# Side-chain choices in a minibinder for a DUF3558 protein

The target is a DUF3558 domain-containing protein from Mycobacteroides. Its binding site spans several strands and neighbouring loops, mixing hydrophobic, polar and charged side chains.

Target sequence: MVNTMALHCITKVGVIVAALMATSCAPIPGTPTRATVPTNIAGLPAIFHSPCEDIPEAVLREQNLHPSPVVTFTQFTRQGKESRTCTYRPVDRRYRVTVIASNDPLGKDLDFRPRQDLEPLTLGGRRAIRFTHTAPLGSSACEINLAAITGIFGVQVSAPGTDYDPFPDCPTAVLHYAGAFLPYFPF

The starting minibinder, a helical protein of 94 residues: NDNEPESPEDKPNKQQMIDAVKSIIGDIKNPKVRKLLKGLYAKLKKIKDKHVPKALVAVKKKLMKEKKKAGGKDPDWQEAREYITDLYFRLRKV

Predicted structure:
């Protein structure tokens, strides 16, 4: 009788719907524990797979992206937080596409940063969150983060104003690229 | 002298922003846009990490102003704005 222990996930909810989501608080019984994932010196998951290296050039070209990223950014902190990002330039478009790997758990950023239009979703059977955020002077971005054993993999699309042509908006654009890159994001 | 040069854990976010701006300058041909980005490059070398977001906002504002004065047709103005915006979004920590 093991299912009674799921209660520790839902004790703070106080809503009947949350009791149904208690099974989804452990909806990933097949999710590897951190003990089976390579860890860095601080004991957090190491970023072993980078989408900056794993997405084939042919896939980037199919998506009308220049295959060489314009900017790469790697973060390692003393607390063991890791992230890797690559920003790709579309052919003849004004938005930018960034792919992300991070060892933050899904939803961690949202606890400490204002985000807008938070939308939980499932993408290819995987748990994900889509959201938007803004920069000063009216620039905007949207992002999808997917749960992974190392934390998250994600895609961000950004542009000044609302220029996501040929997509009608940022959420549509980011969903397109997340779908295209999904096969190259480890679980 | 500190001999921990190769640890990724010790490379500050500011240095990575400096490197990114240098790369962006190499991708931009318009001399007026390059001048503004070189100004950012030099400023980043002088300021503390906590001031980087304001420096990015300031150069973005200046790019928008100078684009308007120049007639606004060269795509390099827009390209630089988008690069600076992307760098700002990478500063996701408070």
């Amino acid at each position: 009788m093991v299912n009674t222990m799921a209660l520790h996930c839902i004790t703070k909810v106080g809503v009947i719907v949350a009791a149904l989501m208690a099974t989804s608080c452990a909806p990933i019984p097949g999710t590897p524990t951190r003990a089976t994932v390579p860890t860095n010196i601080a004991g957090l998951p190491a970023i072993f797979h980078s989408p900056c290296e794993d997405i084939p050039e042919a896939v980037l070209r199919e998506q009308n992206l220049h295959p060489s990223p314009v900017v790469t950014f790697t973060q390692f902190t003393r607390q063991g937080k890791e992230s890797r990002t690559c920003t790709y330039r579309p052919v003849d478009r004004r938005y930018r596409v960034t792919v992300i790997a991070s060892n933050d758990p899904l939803g961690k950023d949202l606890d400490f940063r204002p985000r807008q239009d938070l939308e939980p979703l499932t993408l290819g059977g995987r748990r994900a969150i889509r959201f938007t955020h803004t920069a000063p002077l009216g620039s905007s971005a949207c992002e999808i983060n997917l749960a992974a054993i190392t934390g998250i993999f994600g895609v961000q699309v950004s542009a000044p104003g609302t220029d996501y042509d040929p997509f009608p908006d940022c959420p549509t654009a980011v969903l397109h690229y997340a779908g295209a890159f999904l096969p190259y994001f480890p679980f | 002298n500190d001999n921990e040069p190769e640890s990724p854990e010790d490379k500050p976010n500011k240095q990575q922003m400096i490197d990114a701006v240098k790369s962006i300058i190499g991708d931009i041909k318009n001399p007026k846009v390059r001048k503004l980005l070189k100004g950012l490059y030099a400023k980043l070398k002088k300021i503390k990490d906590k001031h980087v977001p304001k420096a990015l906002v300031a150069v973005k504002k200046k790019l928008m102003k100078e684009k308007k004065k120049a007639g606004g047709k060269d795509p390099d103005w827009q390209e630089a704005r988008e690069y600076i915006t992307d760098l700002y979004f990478r500063l996701r920590k408070v």

All structures and binding outcomes here are model outputs, not measurements. Each design changes binder residues in the reference, the best design so far, and is compared with it.

## 1. p.Ile24Val

Is it true that p.Ile24Val would leave binding unaffected?

Result: No, predicted binding drops. Ile24, in binder helix 1, rests against target Val71. Valine is one carbon smaller and may pack less fully, but this design cannot be placed reliably on the target. The start remains the reference.

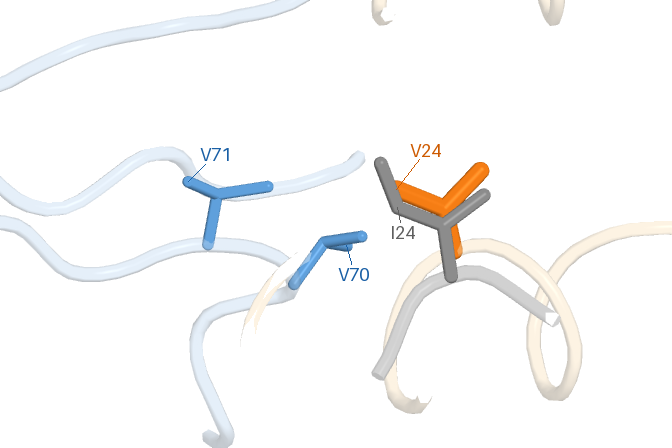
p.Ile24Val beside target Val70 and Val71, with the old side chain gray, the new one orange and target residues blue. In every panel, a dashed line is a polar contact in that particular model; the text follows the consensus of the predictions, so the two can differ.

## 2. p.Arg90Leu

Does p.Arg90Leu improve binding, or is it a liability?

Result: It improves predicted binding and is carried forward. In binder helix 4, leucine gives up arginine's hydrogen bond to target Thr87 but still touches target Val71 and Phe73. This hydrophobic patch probably prefers an uncharged partner. Nearby, binder Leu87 gains contact with target Val71.

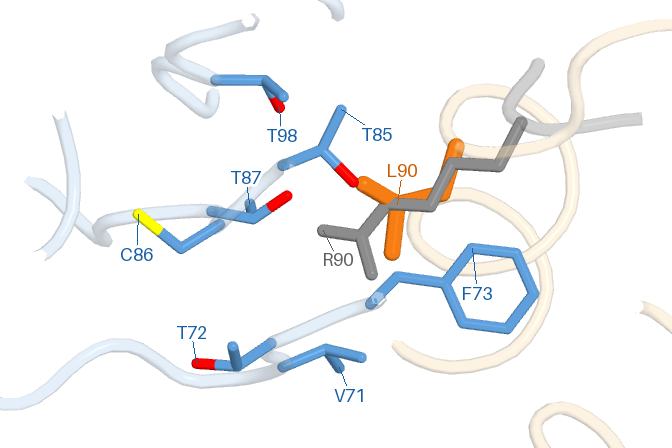
p.Arg90Leu with target Val71, Phe73 and Thr87.

## 3. p.Thr85Asp

How does p.Thr85Asp alter the way the binder recognises the target?

Result: Predicted recognition is essentially unchanged. Binder Thr85, in helix 4, only grazes target Ser139, Ala159 and Pro160. Aspartate hydrogen-bonds to that serine, but the cost of shedding water may cancel the gain. Threonine stays.

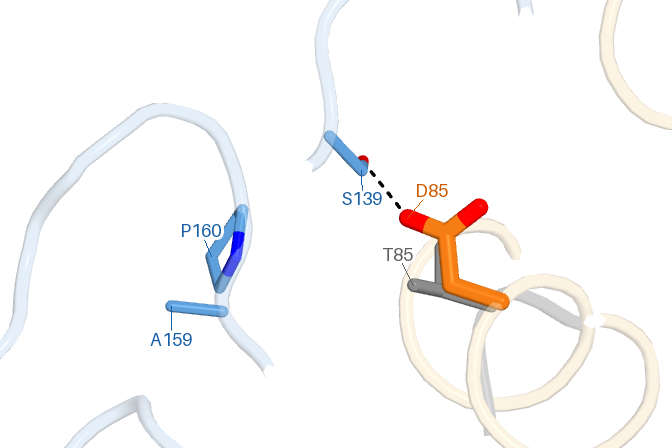
p.Thr85Asp with target Ser139, Ala159 and Pro160.

## 4. p.Asp86Tyr

How should p.Asp86Tyr rank against the reference?

Result: Far below it in predicted binding. Binder Asp86, in helix 4, forms a salt bridge with target Arg96. Tyrosine instead meets target Val71 and Thr87, while the binder shifts and its Leu87 loses target Val71. The ring may be too bulky here.

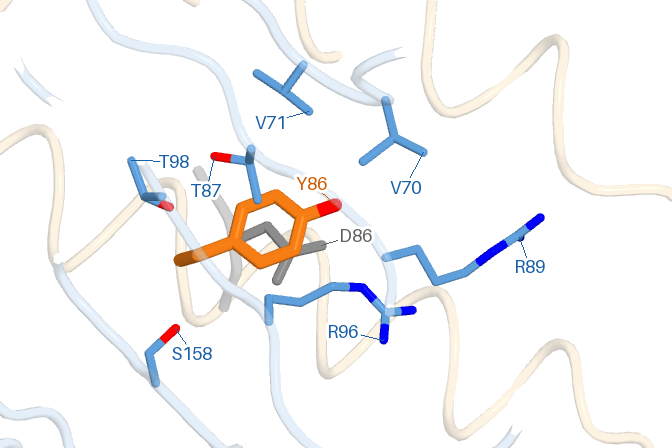
p.Asp86Tyr with target Val71, Thr87 and Arg96.

## 5. p.Leu87Ala

Would p.Leu87Ala leave binding unaffected?

Result: No, predicted binding drops sharply. Binder Leu87, in helix 4, lies against target Val71, which alanine's methyl group is probably too short to reach. No dependable bound arrangement emerges to confirm this.

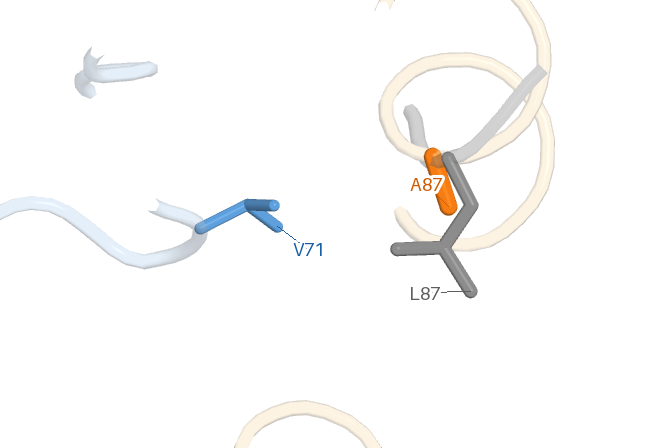
p.Leu87Ala with target Val71.

## 6. p.Asn13Tyr + p.Asp86Trp

Does p.Asn13Tyr + p.Asp86Trp improve binding, or is it a liability?

Result: It is a predicted liability. In binder helix 1, Tyr13 keeps asparagine's contacts with target Phe73 and Gln75. Binder Trp86 touches target Arg96 without the former salt bridge, and binder Tyr83 loses target Val70. Bulk at position 86 is again a suspect, though either change could be responsible.

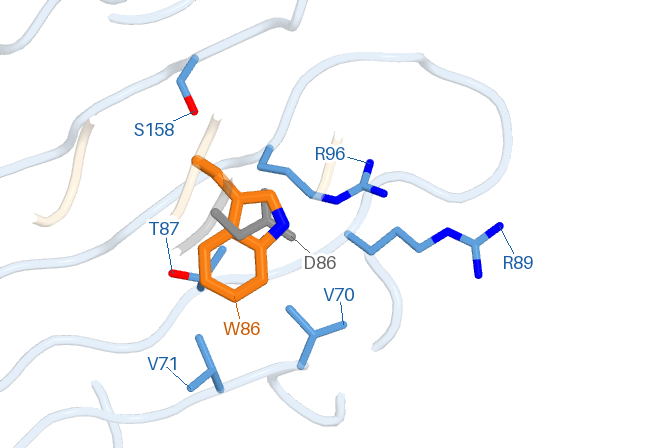
p.Asp86Trp with target Val70, Thr87 and Arg96.

## 7. p.Asn13Leu + p.Arg92Tyr

How does p.Asn13Leu + p.Arg92Tyr alter recognition?

Result: Predicted recognition worsens. Binder Leu13 keeps target Phe73 but loses Gln75. In helix 4, binder Tyr92 leans on target Arg113, removing a like-charge pairing but also the salt bridges to target Asp111 and Glu143. The binder shifts, and lost polar partners at either position may contribute.

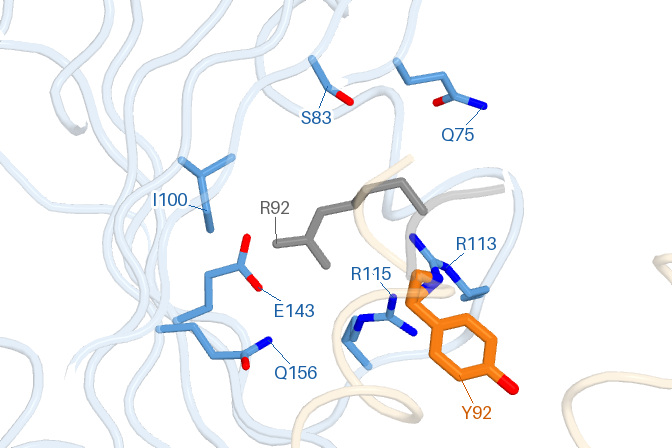
p.Arg92Tyr with target Arg113 and Glu143.

## 8. p.Leu87Met

Where should p.Leu87Met rank against the reference?

Result: Below it in predicted binding. Methionine is hydrophobic but flexible, and holds no consistent target contact where leucine meets target Val71. Together with the alanine design, this suggests that leucine's size and branched shape both matter.

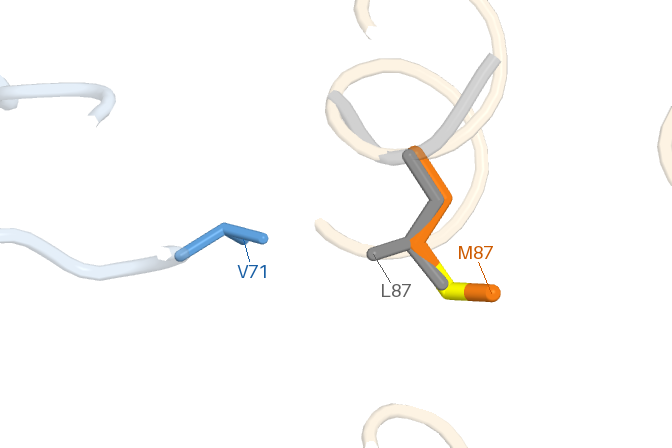
p.Leu87Met with target Val71.

## 9. p.Asp86Thr

Is it true that p.Asp86Thr would leave binding unaffected?

Result: No, predicted binding rises, and this becomes the reference. Binder position 86 trades its salt bridge with target Arg96 for packing against target Thr87, while binder Glu79 takes up the arginine. A compact side chain seems to fit here, with the charge supplied elsewhere.

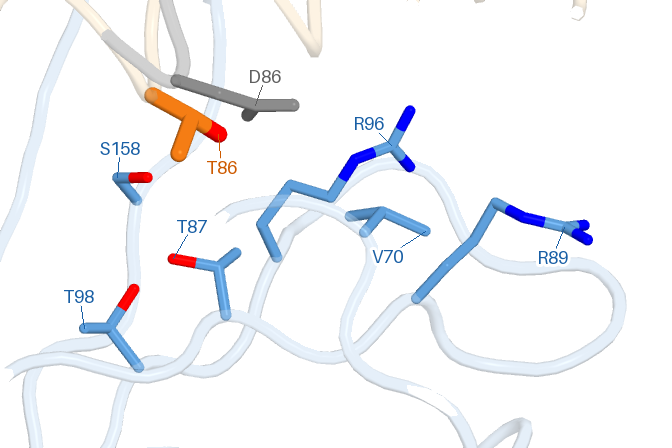
p.Asp86Thr with target Thr87 and Arg96.

## 10. p.Ala20Asn + p.Asp49Tyr

Does p.Ala20Asn + p.Asp49Tyr improve binding, or is it a liability?

Result: It improves predicted binding, and both changes are kept. In binder helix 1, Ala20 only brushes target Val71 and Phe73; asparagine settles against that valine and hydrogen-bonds to the backbone of target Thr72. In binder helix 3, Asp49 has no lasting target partner, whereas tyrosine hydrogen-bonds to target Gln75. Neither change can be credited alone.

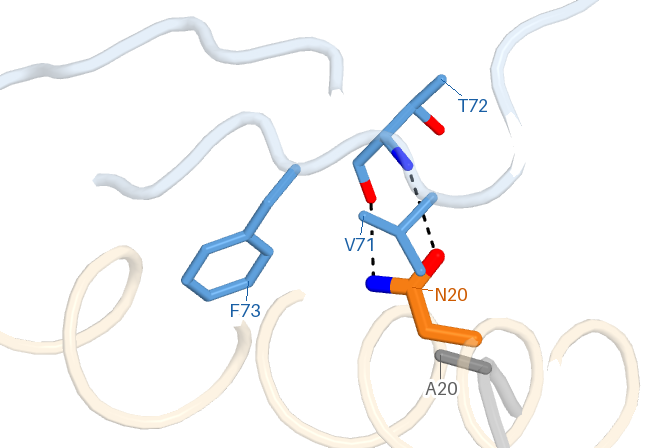
p.Ala20Asn with target Val71, Thr72 and Phe73.

## 11. p.Glu9Gln + p.Asn20Met

How does p.Glu9Gln + p.Asn20Met alter recognition?

Result: Predicted recognition worsens greatly. In binder helix 1, Glu9 lies against target Phe76 and Thr77, and Asn20 bonds to the target backbone. Glutamine removes a charge, and methionine's side chain cannot reproduce that hydrogen bond. Either could matter, as the new complex is too uncertain to interpret.

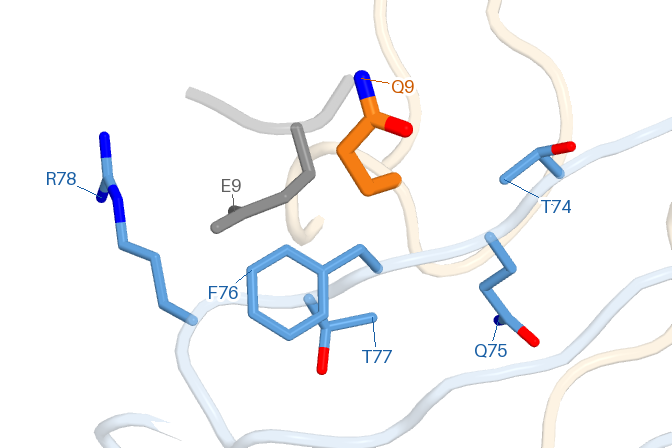
p.Glu9Gln with target Phe76, Thr77 and Arg78.

## 12. p.Tyr83Arg

How should p.Tyr83Arg rank against the reference?

Result: Far below it in predicted binding. Binder Tyr83, in helix 4, contacts target Val70 and Arg96. Arginine keeps the valine and bonds to its backbone, but the binder moves and its Asn20 and Ile24 lose target Val71. Positive charge near target arginines may drive the displacement.

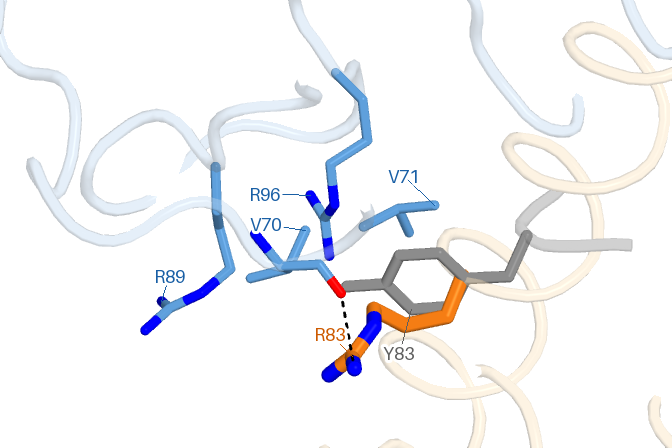
p.Tyr83Arg with target Val70, Arg89 and Arg96.

## 13. p.Ile24Phe + p.Lys61Arg

Would p.Ile24Phe + p.Lys61Arg leave binding unaffected?

Result: Yes, predicted binding is essentially unaffected, and the reference stands. In binder helix 3, Arg61 touches target Leu137 as lysine does. Binder Phe24 loses target Val71, but binder Tyr83 and Leu90 gain it, perhaps compensating.

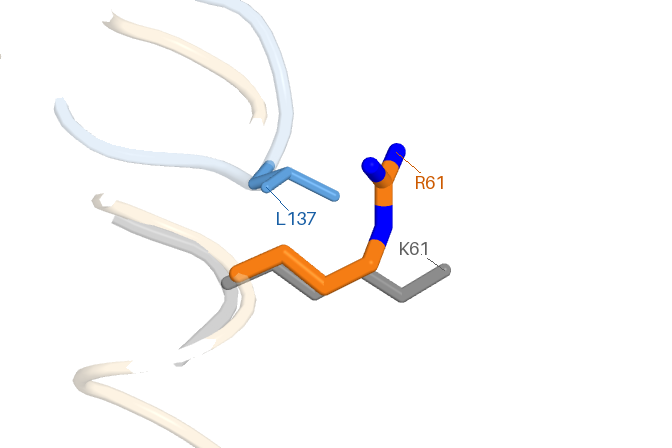
p.Lys61Arg with target Leu137.

## 14. p.Asn13Gly

Does p.Asn13Gly improve binding, or is it a liability?

Result: It is a large predicted liability. Binder Asn13 contacts target Phe73 and Gln75 and hydrogen-bonds to the backbone of target Phe76. Glycine retains only a glancing contact with target Phe73, and its flexibility may also loosen helix 1.

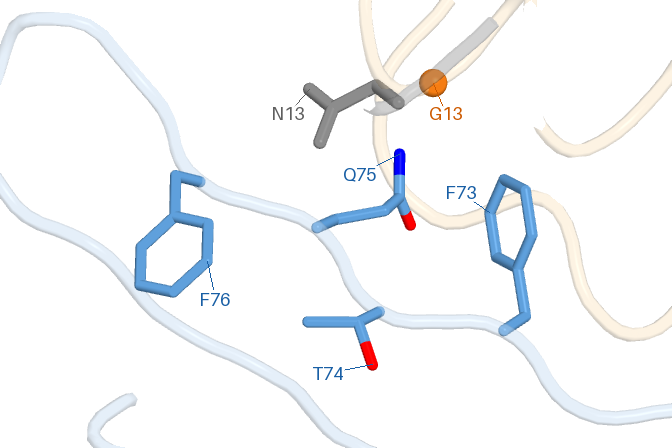
p.Asn13Gly with target Phe73, Gln75 and Phe76.

## 15. p.Gln78Tyr

How does p.Gln78Tyr alter recognition?

Result: Predicted recognition is about the same, so glutamine stays. Binder Gln78, in helix 4, rests on target Pro160, which tyrosine merely skims. That contact appears to contribute little.

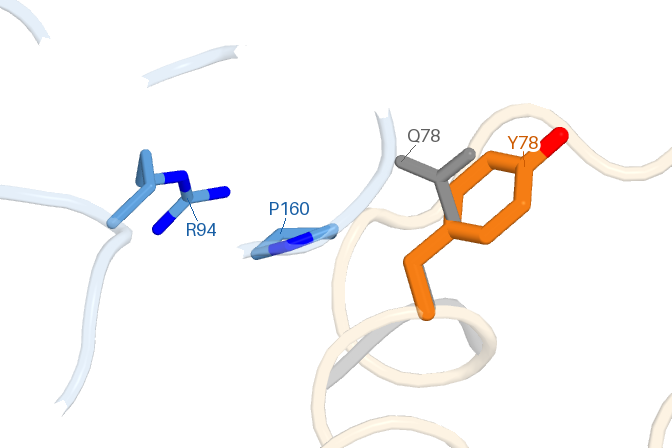
p.Gln78Tyr with target Arg94 and Pro160.

## 16. p.Thr85Asn

Where should p.Thr85Asn rank against the reference?

Result: Below it in predicted binding. Asparagine replaces threonine's packing against target Ser139 with a hydrogen bond, while binder Phe89 loses target Gln156 and binder Leu91 loses its backbone bond to target Gln75. As with aspartate, bonding to this serine brings no apparent net benefit.

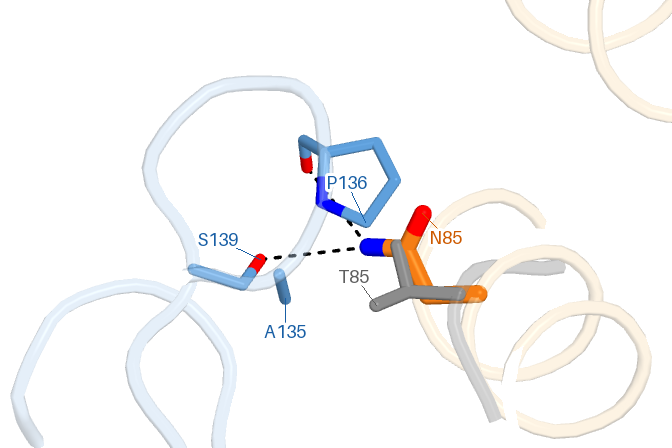
p.Thr85Asn with target Ala135, Pro136 and Ser139.

## What does this target want from a binder?

The best overall is design 10, carrying p.Ala20Asn + p.Asp49Tyr + p.Asp86Thr + p.Arg90Leu. Its predicted binding ranks far above that of the start.

Final sequence: NDNEPESPEDKPNKQQMIDNVKSIIGDIKNPKVRKLLKGLYAKLKKIKYKHVPKALVAVKKKLMKEKKKAGGKDPDWQEAREYITTLYFLLRKV

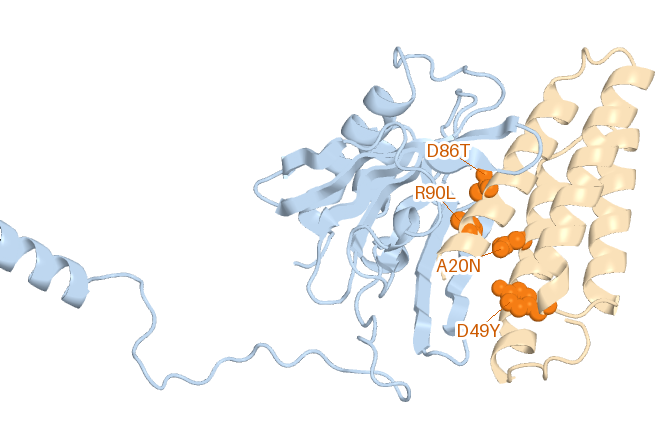
The final complex, with the target pale blue, the binder pale orange and side chains that differ from the start as orange spheres.

The predictions favor hydrophobic cover for target Val70, Val71 and Phe73, supplied by binder Tyr83, Leu87 and Leu90. At binder position 24, isoleucine outranks valine, while phenylalanine is tolerated alongside Arg61.

Around this patch, they favor polar side chains: binder Asn13 reaching the target backbone, and Asn20 with Tyr49, supported as a pair. Compact threonines suit binder positions 85 and 86, with aspartate tolerated at 85. In the final model, binder Glu79 pairs with target Arg89, Arg94 and Arg96, and binder Phe89 lies against target His133 to Ala135, although no design tests either position.

The predictions argue against large rings at binder position 86, arginine at 83 or 90, alanine or methionine at 87, asparagine at 85 and glycine at 13. They also favor judging a new hydrogen bond by what happens to the contacts around it.